# An antibody against the helix and strand of a DUF4325 domain

How do you grip a surface where greasy and charged side chains sit side by side? Our target, a DUF4325 domain-containing protein from Chromatiaceae, offers helices and strands on which leucines and alanines mingle with arginines, lysine and acidic residues. A binder has to cover the first kind while accommodating the second.

Here is the target: MNPTPERQLVPLQHAAERHFFGMRHAAVPERERIEGFLSEGFEVVIDFAGAAVTQSFVDELVGRLILEQGPGVLQRLVFKNCTDDTRAILRFVAADRLDQYLKNNTH

And here is our starting antibody Fv: VH: EVQLQQSGPELVKPGASVKISCKASGYTFTWYLLHWVKQSHGKSLEWVGYTFPEINHIGYNQKFKSKATLTLDNSSRTAYMELRSLTSEDSAVYYCVRAPFIIFPNSEPYWGQGTTLTVSS VL: DIKMTQSPSSMYASLGERVTITCKASQGIYNSLSWFQQKPGKSPKTLIYRASNLQDGVPSRFSGSGSGQDYSLTISSLEYEDMGIYYCLQRLDFPLTFGAGTKLELK

The predicted pose of the binder on its target:
């Protein structure tokens, strides 16, 4: 009998509010939380409600996961409540880091 | 409305090559993977590979790497699959399939109508 | 390669009956599984994505469940229009792989 895996929610509203001094740095605690949940076998829902994000924030939050763990990590993340601007940033960052990952692994 | 319009059916002789097209509309072409899937005998499904227009990247199932060549034309929003050295085992329906690279709610795969390839002497 | 073992290969069921179709993955796939239906002469249509999420426009009698390696599609009350072939697909890792299909027939 396999237990139903739990979904873990990572709300971003407070992280985005802390971007006064560096948007990339504000993402680090949230990325570490996501990494913790992933290492425990959870699916992770990242909730962008109430968050205004920059490219550097998204790159540290998600782009780094792709580069370090590979693109398969994206199948374990669900991105909720994204504005059109946030969706565009996510797609750009993910594509850029996938391209980098592939170049690093073509040797 | 999302549309994946594939080229029409092909009847070809063994040893020939064929190039199947998949023209996309109704969405931002560069934001999604386009996969190719072979359906043999009306049931068996096999993944051939994908194209990712955003970074002009192509990935192959190793089984098909010597059989298929996948290409893109971003300006016409069209993906192509060329199958070479055709044998009767290549007779199948081939689908292009749009799938998300990034998963948002309601990001479902969308299937083209299929292209029937018949290889006969 | 991740092998998807789908069962049964075919089945007969009566209108109004509860129908369950299963897929087992050769490794954990973190809910990266879709269910789709193919009616005769038609292209496939997605029913369920990410193991348990009902695609917009799909009747609520369809549901998906499971985790880890073991996944199920359930039709709570079979209707005439539900005839066809049902497939699972894992999207966690390349090559993408499909179950062999379940042909569902009325009787």
């Amino acid at each position: 009998m396999n237990p139903t895996p739990e979904r873990q929610l990572v709300p971003l509203q407070h992280a985005a509010e802390r971007h006064f001094f560096g948007m990339r740095h504000a993402a680090v605690p949230e990325r570490e939380r996501i990494e913790g949940f992933l290492s425990e076998g959870f699916e992770v829902v990242i909730d962008f409600a109430g968050a205004a994000v920059t490219q550097s924030f998204v790159d540290e939050l998600v782009g780094r996961l792709i580069l370090e763990q590979g693109p398969g990590v994206l199948q374990r993340l669900v991105f909720k409540n994204c504005t059109d601007d946030t969706r565009a940033i996510l797609r750009f960052v993910a594509a850029d880091r996938l391209d980098q990952y592939l170049k690093n692994n073509t040797h | 409305e999302v549309q994946l319009q594939q080229s029409g059916p092909e009847l070809v002789k063994p040893g020939a090559s064929v190039k199947i097209s998949c023209k996309a509309s109704g969405y931002t072409f560069t934001w999604y993977l386009l996969h190719w899937v072979k359906q043999s005998h009306g049931k068996s499904l096999e993944w051939v590979g994908y194209t990712f227009p955003e970074i002009n990247h192509i990935g192959y199932n190793q089984k098909f790497k010597s059989k298929a060549t996948l290409t893109l034309d971003n300006s016409s929003r069209t993906a192509y699959m060329e199958l070479r050295s055709l044998t009767s085992e290549d007779s199948a329906v081939y689908y292009c399939v749009r799938a998300p690279f990034i998963i948002f709610p309601n990001s479902e795969p969308y299937w083209g109508q299929g292209t029937t390839l018949t290889v006969s002497s | 390669d991740i092998k998807m073992t789908q069962s049964p290969s075919s089945m007969y069921a009566s209108l109004g009956e509860r129908v369950t179709i299963t897929c087992k993955a050769s490794q954990g796939i973190y809910n990266s599984l879709s269910w789709f239906q193919q009616k005769p002469g038609k292209s496939p249509k997605t029913l369920i994505y990410r193991a348990s999420n009902l695609q917009d426009g799909v009747p609520s009698r369809f549901s998906g469940s499971g985790s880890g390696q073991d996944y199920s599609l359930t039709i709570s009350s079979l209707e005439y229009e539900d005839m066809g072939i049902y497939y699972c697909l894992q999207r966690l890792d390349f090559p993408l792989t499909f179950g062999a299909g379940t042909k569902l027939e009325l009787k």

Residues are numbered sequentially along each chain, without an antibody numbering scheme. Every structure and every effect on binding comes from a prediction, and none is measured.

At the start, the heavy chain lies along the target helix running from R87 to L102, and its CDR-H3 also reaches the strand around target F79. The light chain meets target E43, Q75, R76 and their neighbours. We compare each mutant with the parent, meaning the best design up to that point.

## The helical face and the light-chain rim

We begin with heavy-chain H57G, and predicted affinity turns out lower. In the parent, this CDR-H2 histidine rests against target L102. Glycine has no side chain to offer and makes the backbone more flexible, and either could matter. The mutant has no reliable pose, so we cannot tell which.

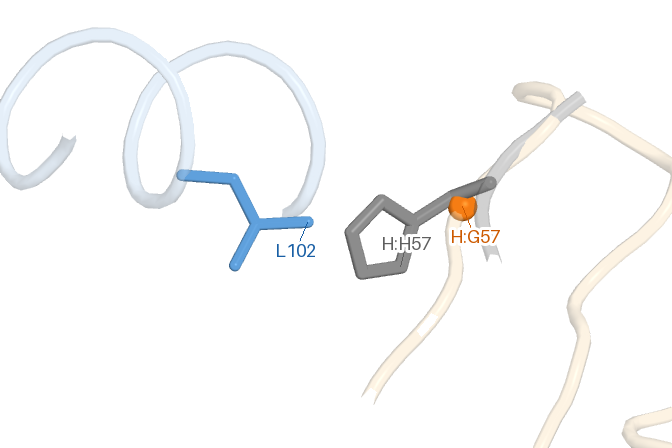
Heavy-chain H57G beside target L102, with the old side chain in gray, the new residue in orange and the target in blue. These views use one predicted model apiece and draw its polar contacts as dashes; the text goes by what most predictions agree on, which may be fewer bonds.

With heavy-chain F101V, computed affinity is greatly diminished. The CDR-H3 phenylalanine lies against target L74, A94 and L98, an entirely nonpolar patch. Valine is nonpolar too, but much shorter, and it presumably cannot span these residues. The mutant does not dock convincingly.

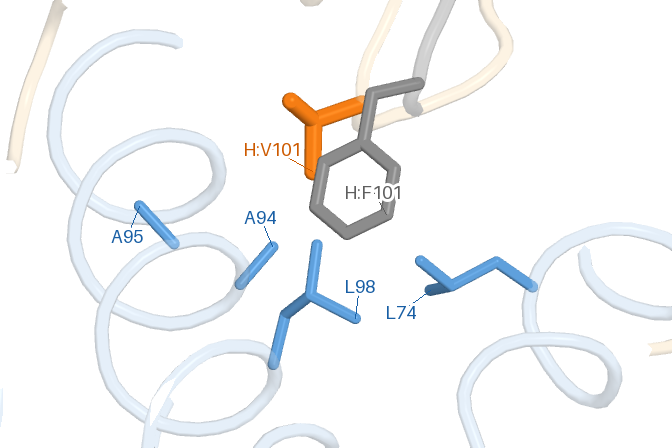
Heavy-chain F101V with target L74, A94, A95 and L98.

We set light-chain Y30N against the parent, and its predicted binding is far inferior. The CDR-L1 tyrosine covers target G41 and R76. A flat ring suits both the exposed backbone of a glycine and the long arm of an arginine. Asparagine likely offers too little surface, and the complex becomes uncertain.

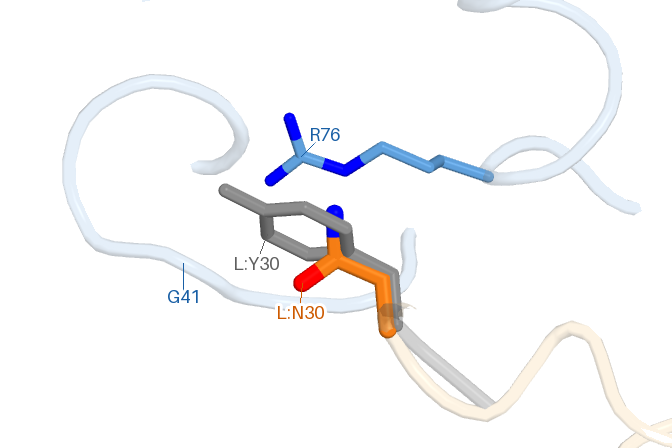
Light-chain Y30N, laid onto the earlier design's pose, with target G41 and R76.

For heavy-chain W31Y, expected affinity is much lower. The CDR-H1 tryptophan leans on target R91, and its broad, electron-rich indole is a natural partner for arginine. Tyrosine keeps a ring, yet yields no dependable pose. I infer that the size or shape of the indole matters.

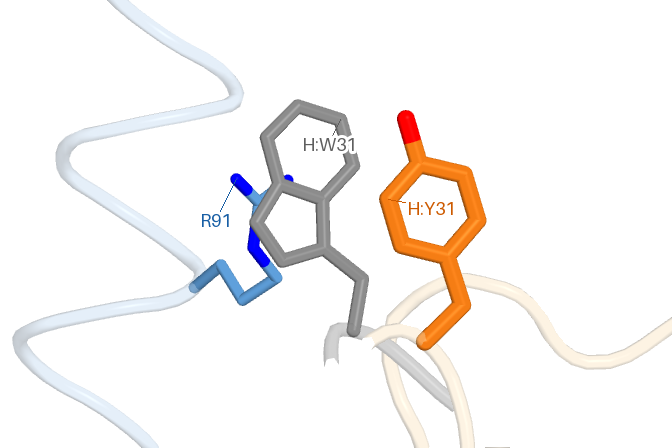
Heavy-chain W31Y beside target R91.

Following light-chain R91E, modelled affinity drops sharply. This is the antibody's own R91, in CDR-L3, and it only grazes target Q75. So slight a contact does not explain the loss, and the mutant's placement is unresolved. Reversing the charge might disturb the neighbouring loops.

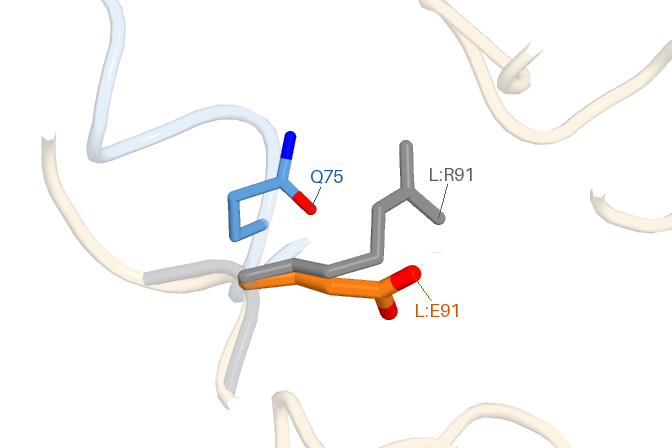
Light-chain R91E, laid onto the earlier design's pose, near target Q75.

## CDR-H2 and the light-chain arginines

Heavy-chain E54M greatly improves predicted affinity. The glutamate sits against target A95, whose methyl group offers nothing to a carboxylate. Methionine keeps that contact and also reaches target R91, while heavy-chain F101 now touches A95 too. A flexible, nonpolar side chain probably spares the cost of putting a charge against this face. We carry E54M forward in the new parent.

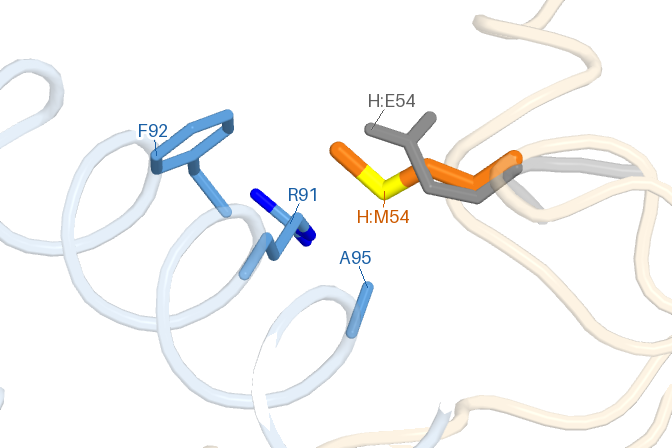
Heavy-chain E54M with target R91, F92 and A95.

Compared with this parent, heavy-chain F52Y is predicted to bind far worse. The phenylalanine sits on target A95 and L98, and the substitution adds only a hydroxyl. That group may be crowded or left without a hydrogen-bond partner, though we have no trustworthy pose to check.

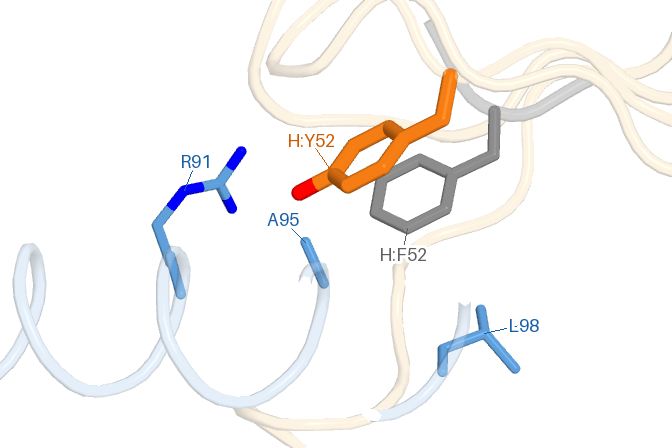
Heavy-chain F52Y with target R91, A95 and L98.

For light-chain R50K, computed affinity is lower. The CDR-L2 arginine forms a salt bridge with target E43, hydrogen-bonds to the backbone of target Q75 and lies against target V78. Lysine keeps the polar interactions but lets go of V78.

Notice what happens in CDR-H3. Heavy-chain I102 gains a contact with target L90, but heavy-chain I103 loses target Q75 and V78, along with its backbone hydrogen bond to target F79. The arginine seems to help seat that loop, in a way that charge alone does not.

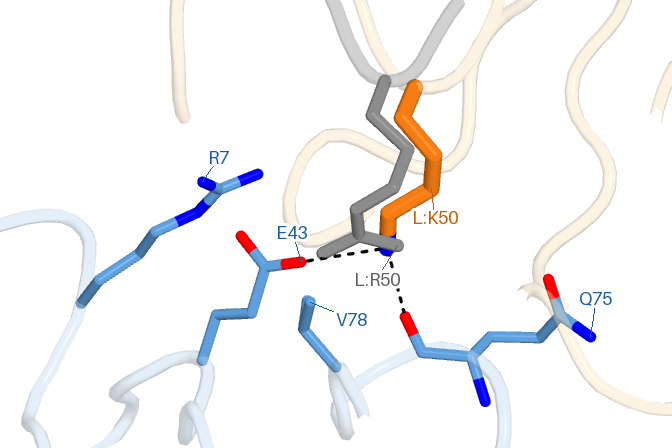
Light-chain R50K with target R7, E43, Q75 and V78.

Light-chain R91E comes up again, now alongside heavy-chain M54, and predicted affinity again turns out much lower. The arginine still only brushes target Q75, and the glutamate mutant again lacks a credible pose. The result holds in both parents, although the contacts leave it unexplained.

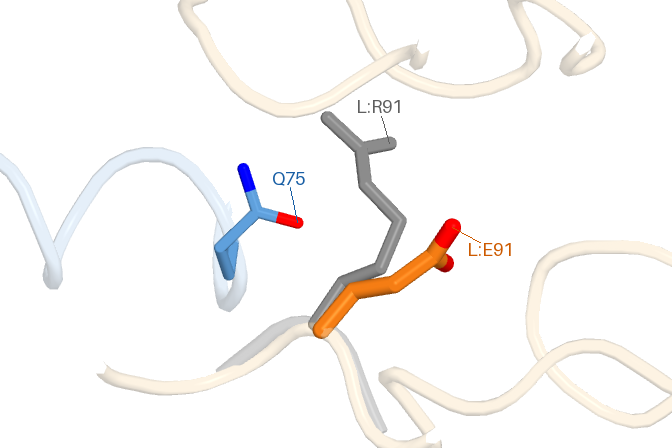
Light-chain R91E, laid onto the earlier design's pose, beside target Q75.

With heavy-chain F52L, expected affinity is roughly retained. Where phenylalanine covers target A95 and L98, leucine merely skims L98. Since less contact costs so little, and tyrosine costs so much, staying nonpolar may matter more here than having a ring. With no gain, we keep F52.

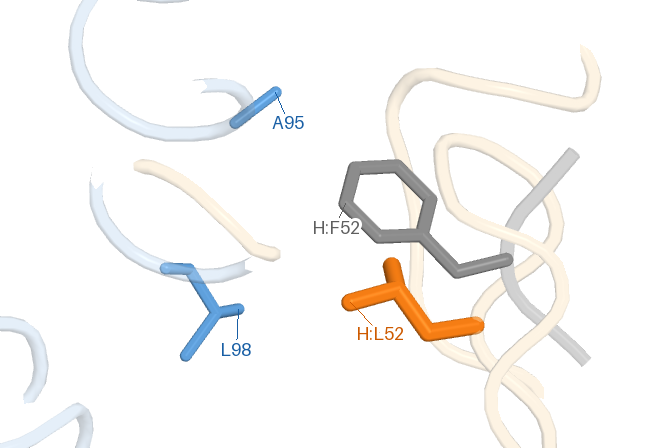
Heavy-chain F52L with target A95 and L98.

## The heavy-chain loops across helix and strand

We set heavy-chain F101S against the parent, and its modelled binding is far weaker. The ring now spans target L74, A94, A95 and L98. Serine is small and polar and, like valine, gives no convincing complex. Together, the two mutants suggest that this patch needs nonpolar bulk.

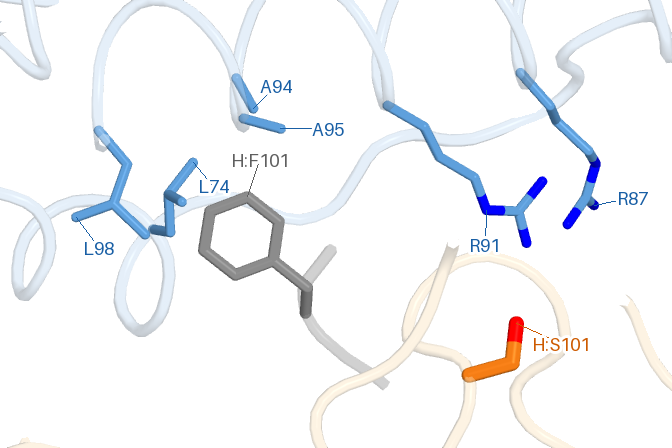
Heavy-chain F101S, laid onto the earlier design's pose, with target L74, R87, R91, A94, A95 and L98.

For heavy-chain I55L, predicted affinity is much lower. The isoleucine fits against target A95, L98 and D99. Leucine has the same atoms and similar greasiness, but branches one carbon farther from the backbone. Shape is the likely issue, though the mutant's pose is too uncertain to show it.

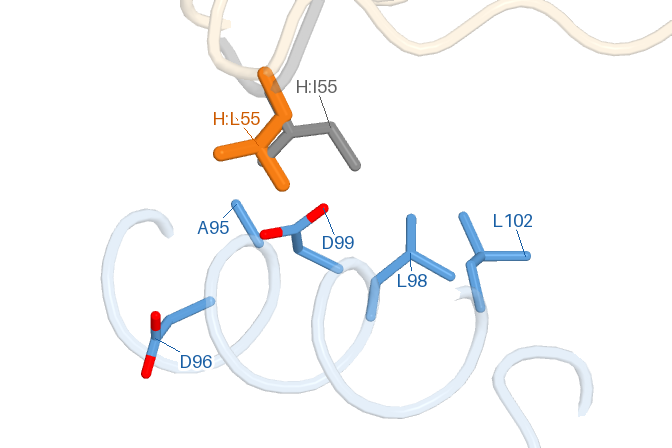
Heavy-chain I55L, laid onto the earlier design's pose, with target A95, D96, L98, D99 and L102.

After heavy-chain P105L, computed affinity is essentially unchanged. The proline touches target V78 and K80 on the strand. Leucine keeps both and reaches target M1 as well. Apparently the proline ring is dispensable, and the extra nonpolar contact buys little. The parent stays as it is.

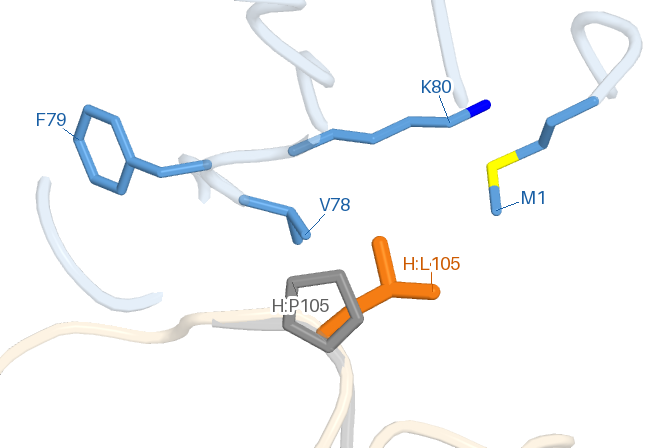
Heavy-chain P105L with target M1, V78, F79 and K80.

Heavy-chain I102K greatly diminishes expected affinity. The isoleucine nestles among target L74, F79 and A94. Lysine would bring a charge into these nonpolar surroundings, where it would probably shed water without compensation. No well-defined complex emerges.

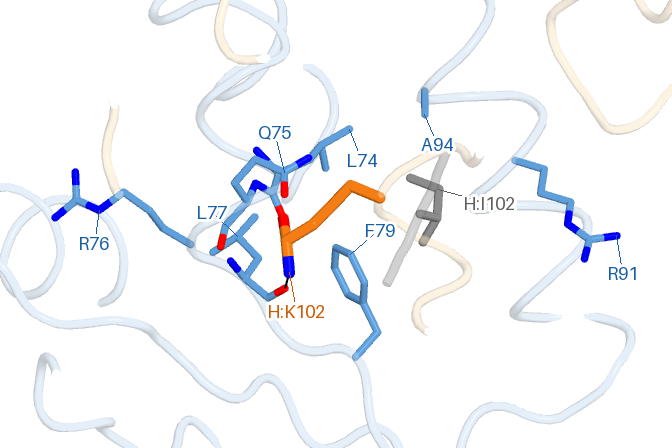
Heavy-chain I102K with target L74, Q75, R76, L77, F79, R91 and A94.

Heavy-chain F52Q is predicted to bind far more weakly than the parent. An amide replaces the ring on target A95 and L98, and the mutant cannot be placed with confidence. This fits our reading of the position: leucine is tolerated, while both side chains bearing polar groups fare badly.

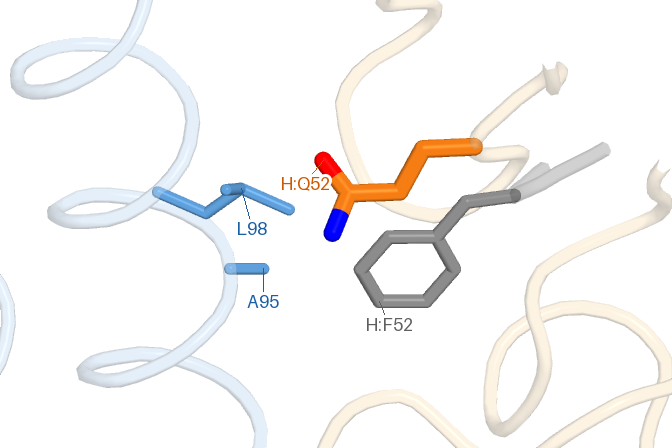
Heavy-chain F52Q with target A95 and L98.

For heavy-chain F104Y, modelled affinity is much lower. The phenylalanine sits between strand and helix, against target F79, C82, R87, L90 and R91. Tyrosine holds on to F79, C82 and R87 but loses L90 and R91. The pocket seems unable to take the hydroxyl without displacing the ring.

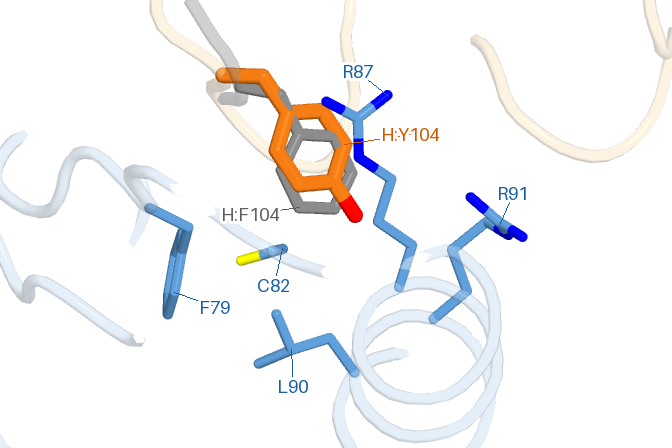
Heavy-chain F104Y with target F79, C82, R87, L90 and R91.

Following heavy-chain P105E, predicted affinity turns out higher. Proline touches target V78 and K80, whereas glutamate touches only K80. An acid beside a lysine may provide a favorable attraction that leucine cannot, but no salt bridge appears, so this remains an inference. We carry P105E forward.

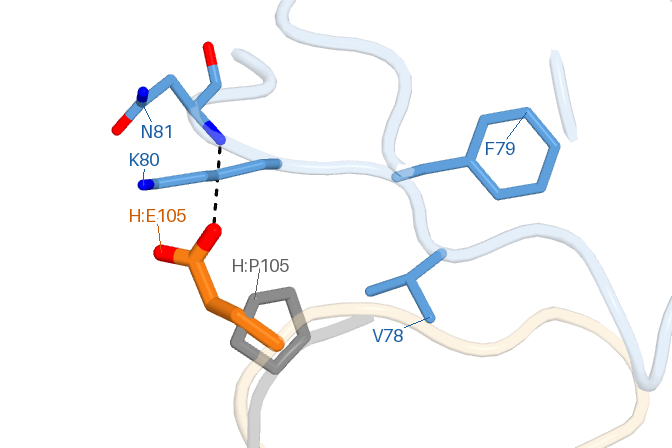
Heavy-chain P105E with target V78, F79, K80 and N81.

## What this target wants

Our best design is heavy-chain E54M+P105E, with the light chain unchanged. It is predicted to bind far better than the starting antibody, and its interface is modelled with confidence.

Here is its sequence: VH: EVQLQQSGPELVKPGASVKISCKASGYTFTWYLLHWVKQSHGKSLEWVGYTFPMINHIGYNQKFKSKATLTLDNSSRTAYMELRSLTSEDSAVYYCVRAPFIIFENSEPYWGQGTTLTVSS VL: DIKMTQSPSSMYASLGERVTITCKASQGIYNSLSWFQQKPGKSPKTLIYRASNLQDGVPSRFSGSGSGQDYSLTISSLEYEDMGIYYCLQRLDFPLTFGAGTKLELK

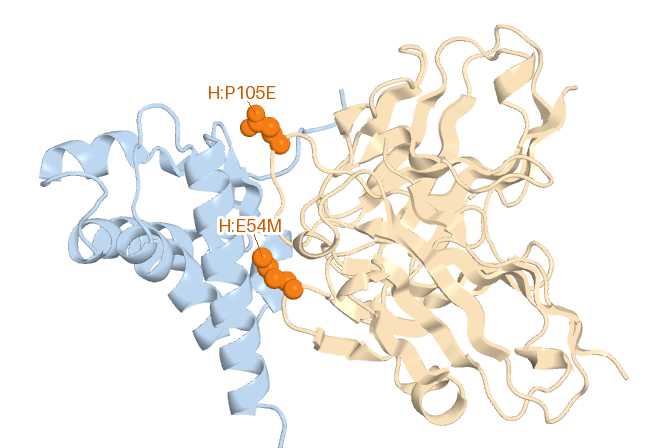
The whole final complex, with the target in pale blue, the binder in pale orange and the side chains that differ from the start as orange spheres.

The predictions favor a closely fitted, nonpolar core. Heavy-chain F101 supplies bulk over target L74, A94, A95 and L98, with heavy-chain I102 beside it and F104 between strand and helix. Heavy-chain I103 ties the loop to the backbone of target F79. Along the helix, the heavy chain does best with tryptophan at 31, phenylalanine or leucine at 52, methionine at 54, isoleucine at 55 and histidine at 57.

Around that core, the predictions favor glutamate at heavy-chain 105 beside target K80, tyrosine at light-chain 30 over target G41 and R76, and arginine at light-chain 50, paired with target E43 despite the nearby positive charge of target R7. They also prefer arginine to glutamate at light-chain 91, for reasons the contacts do not reveal.

What they disfavor is shrinking the large aromatic side chains at heavy-chain 31 and 101 or light-chain 30, and putting charges or hydroxyls against the nonpolar patches. Be wary of conservative substitutions too: phenylalanine to tyrosine, isoleucine to leucine and arginine to lysine each weaken predicted binding where they are tried.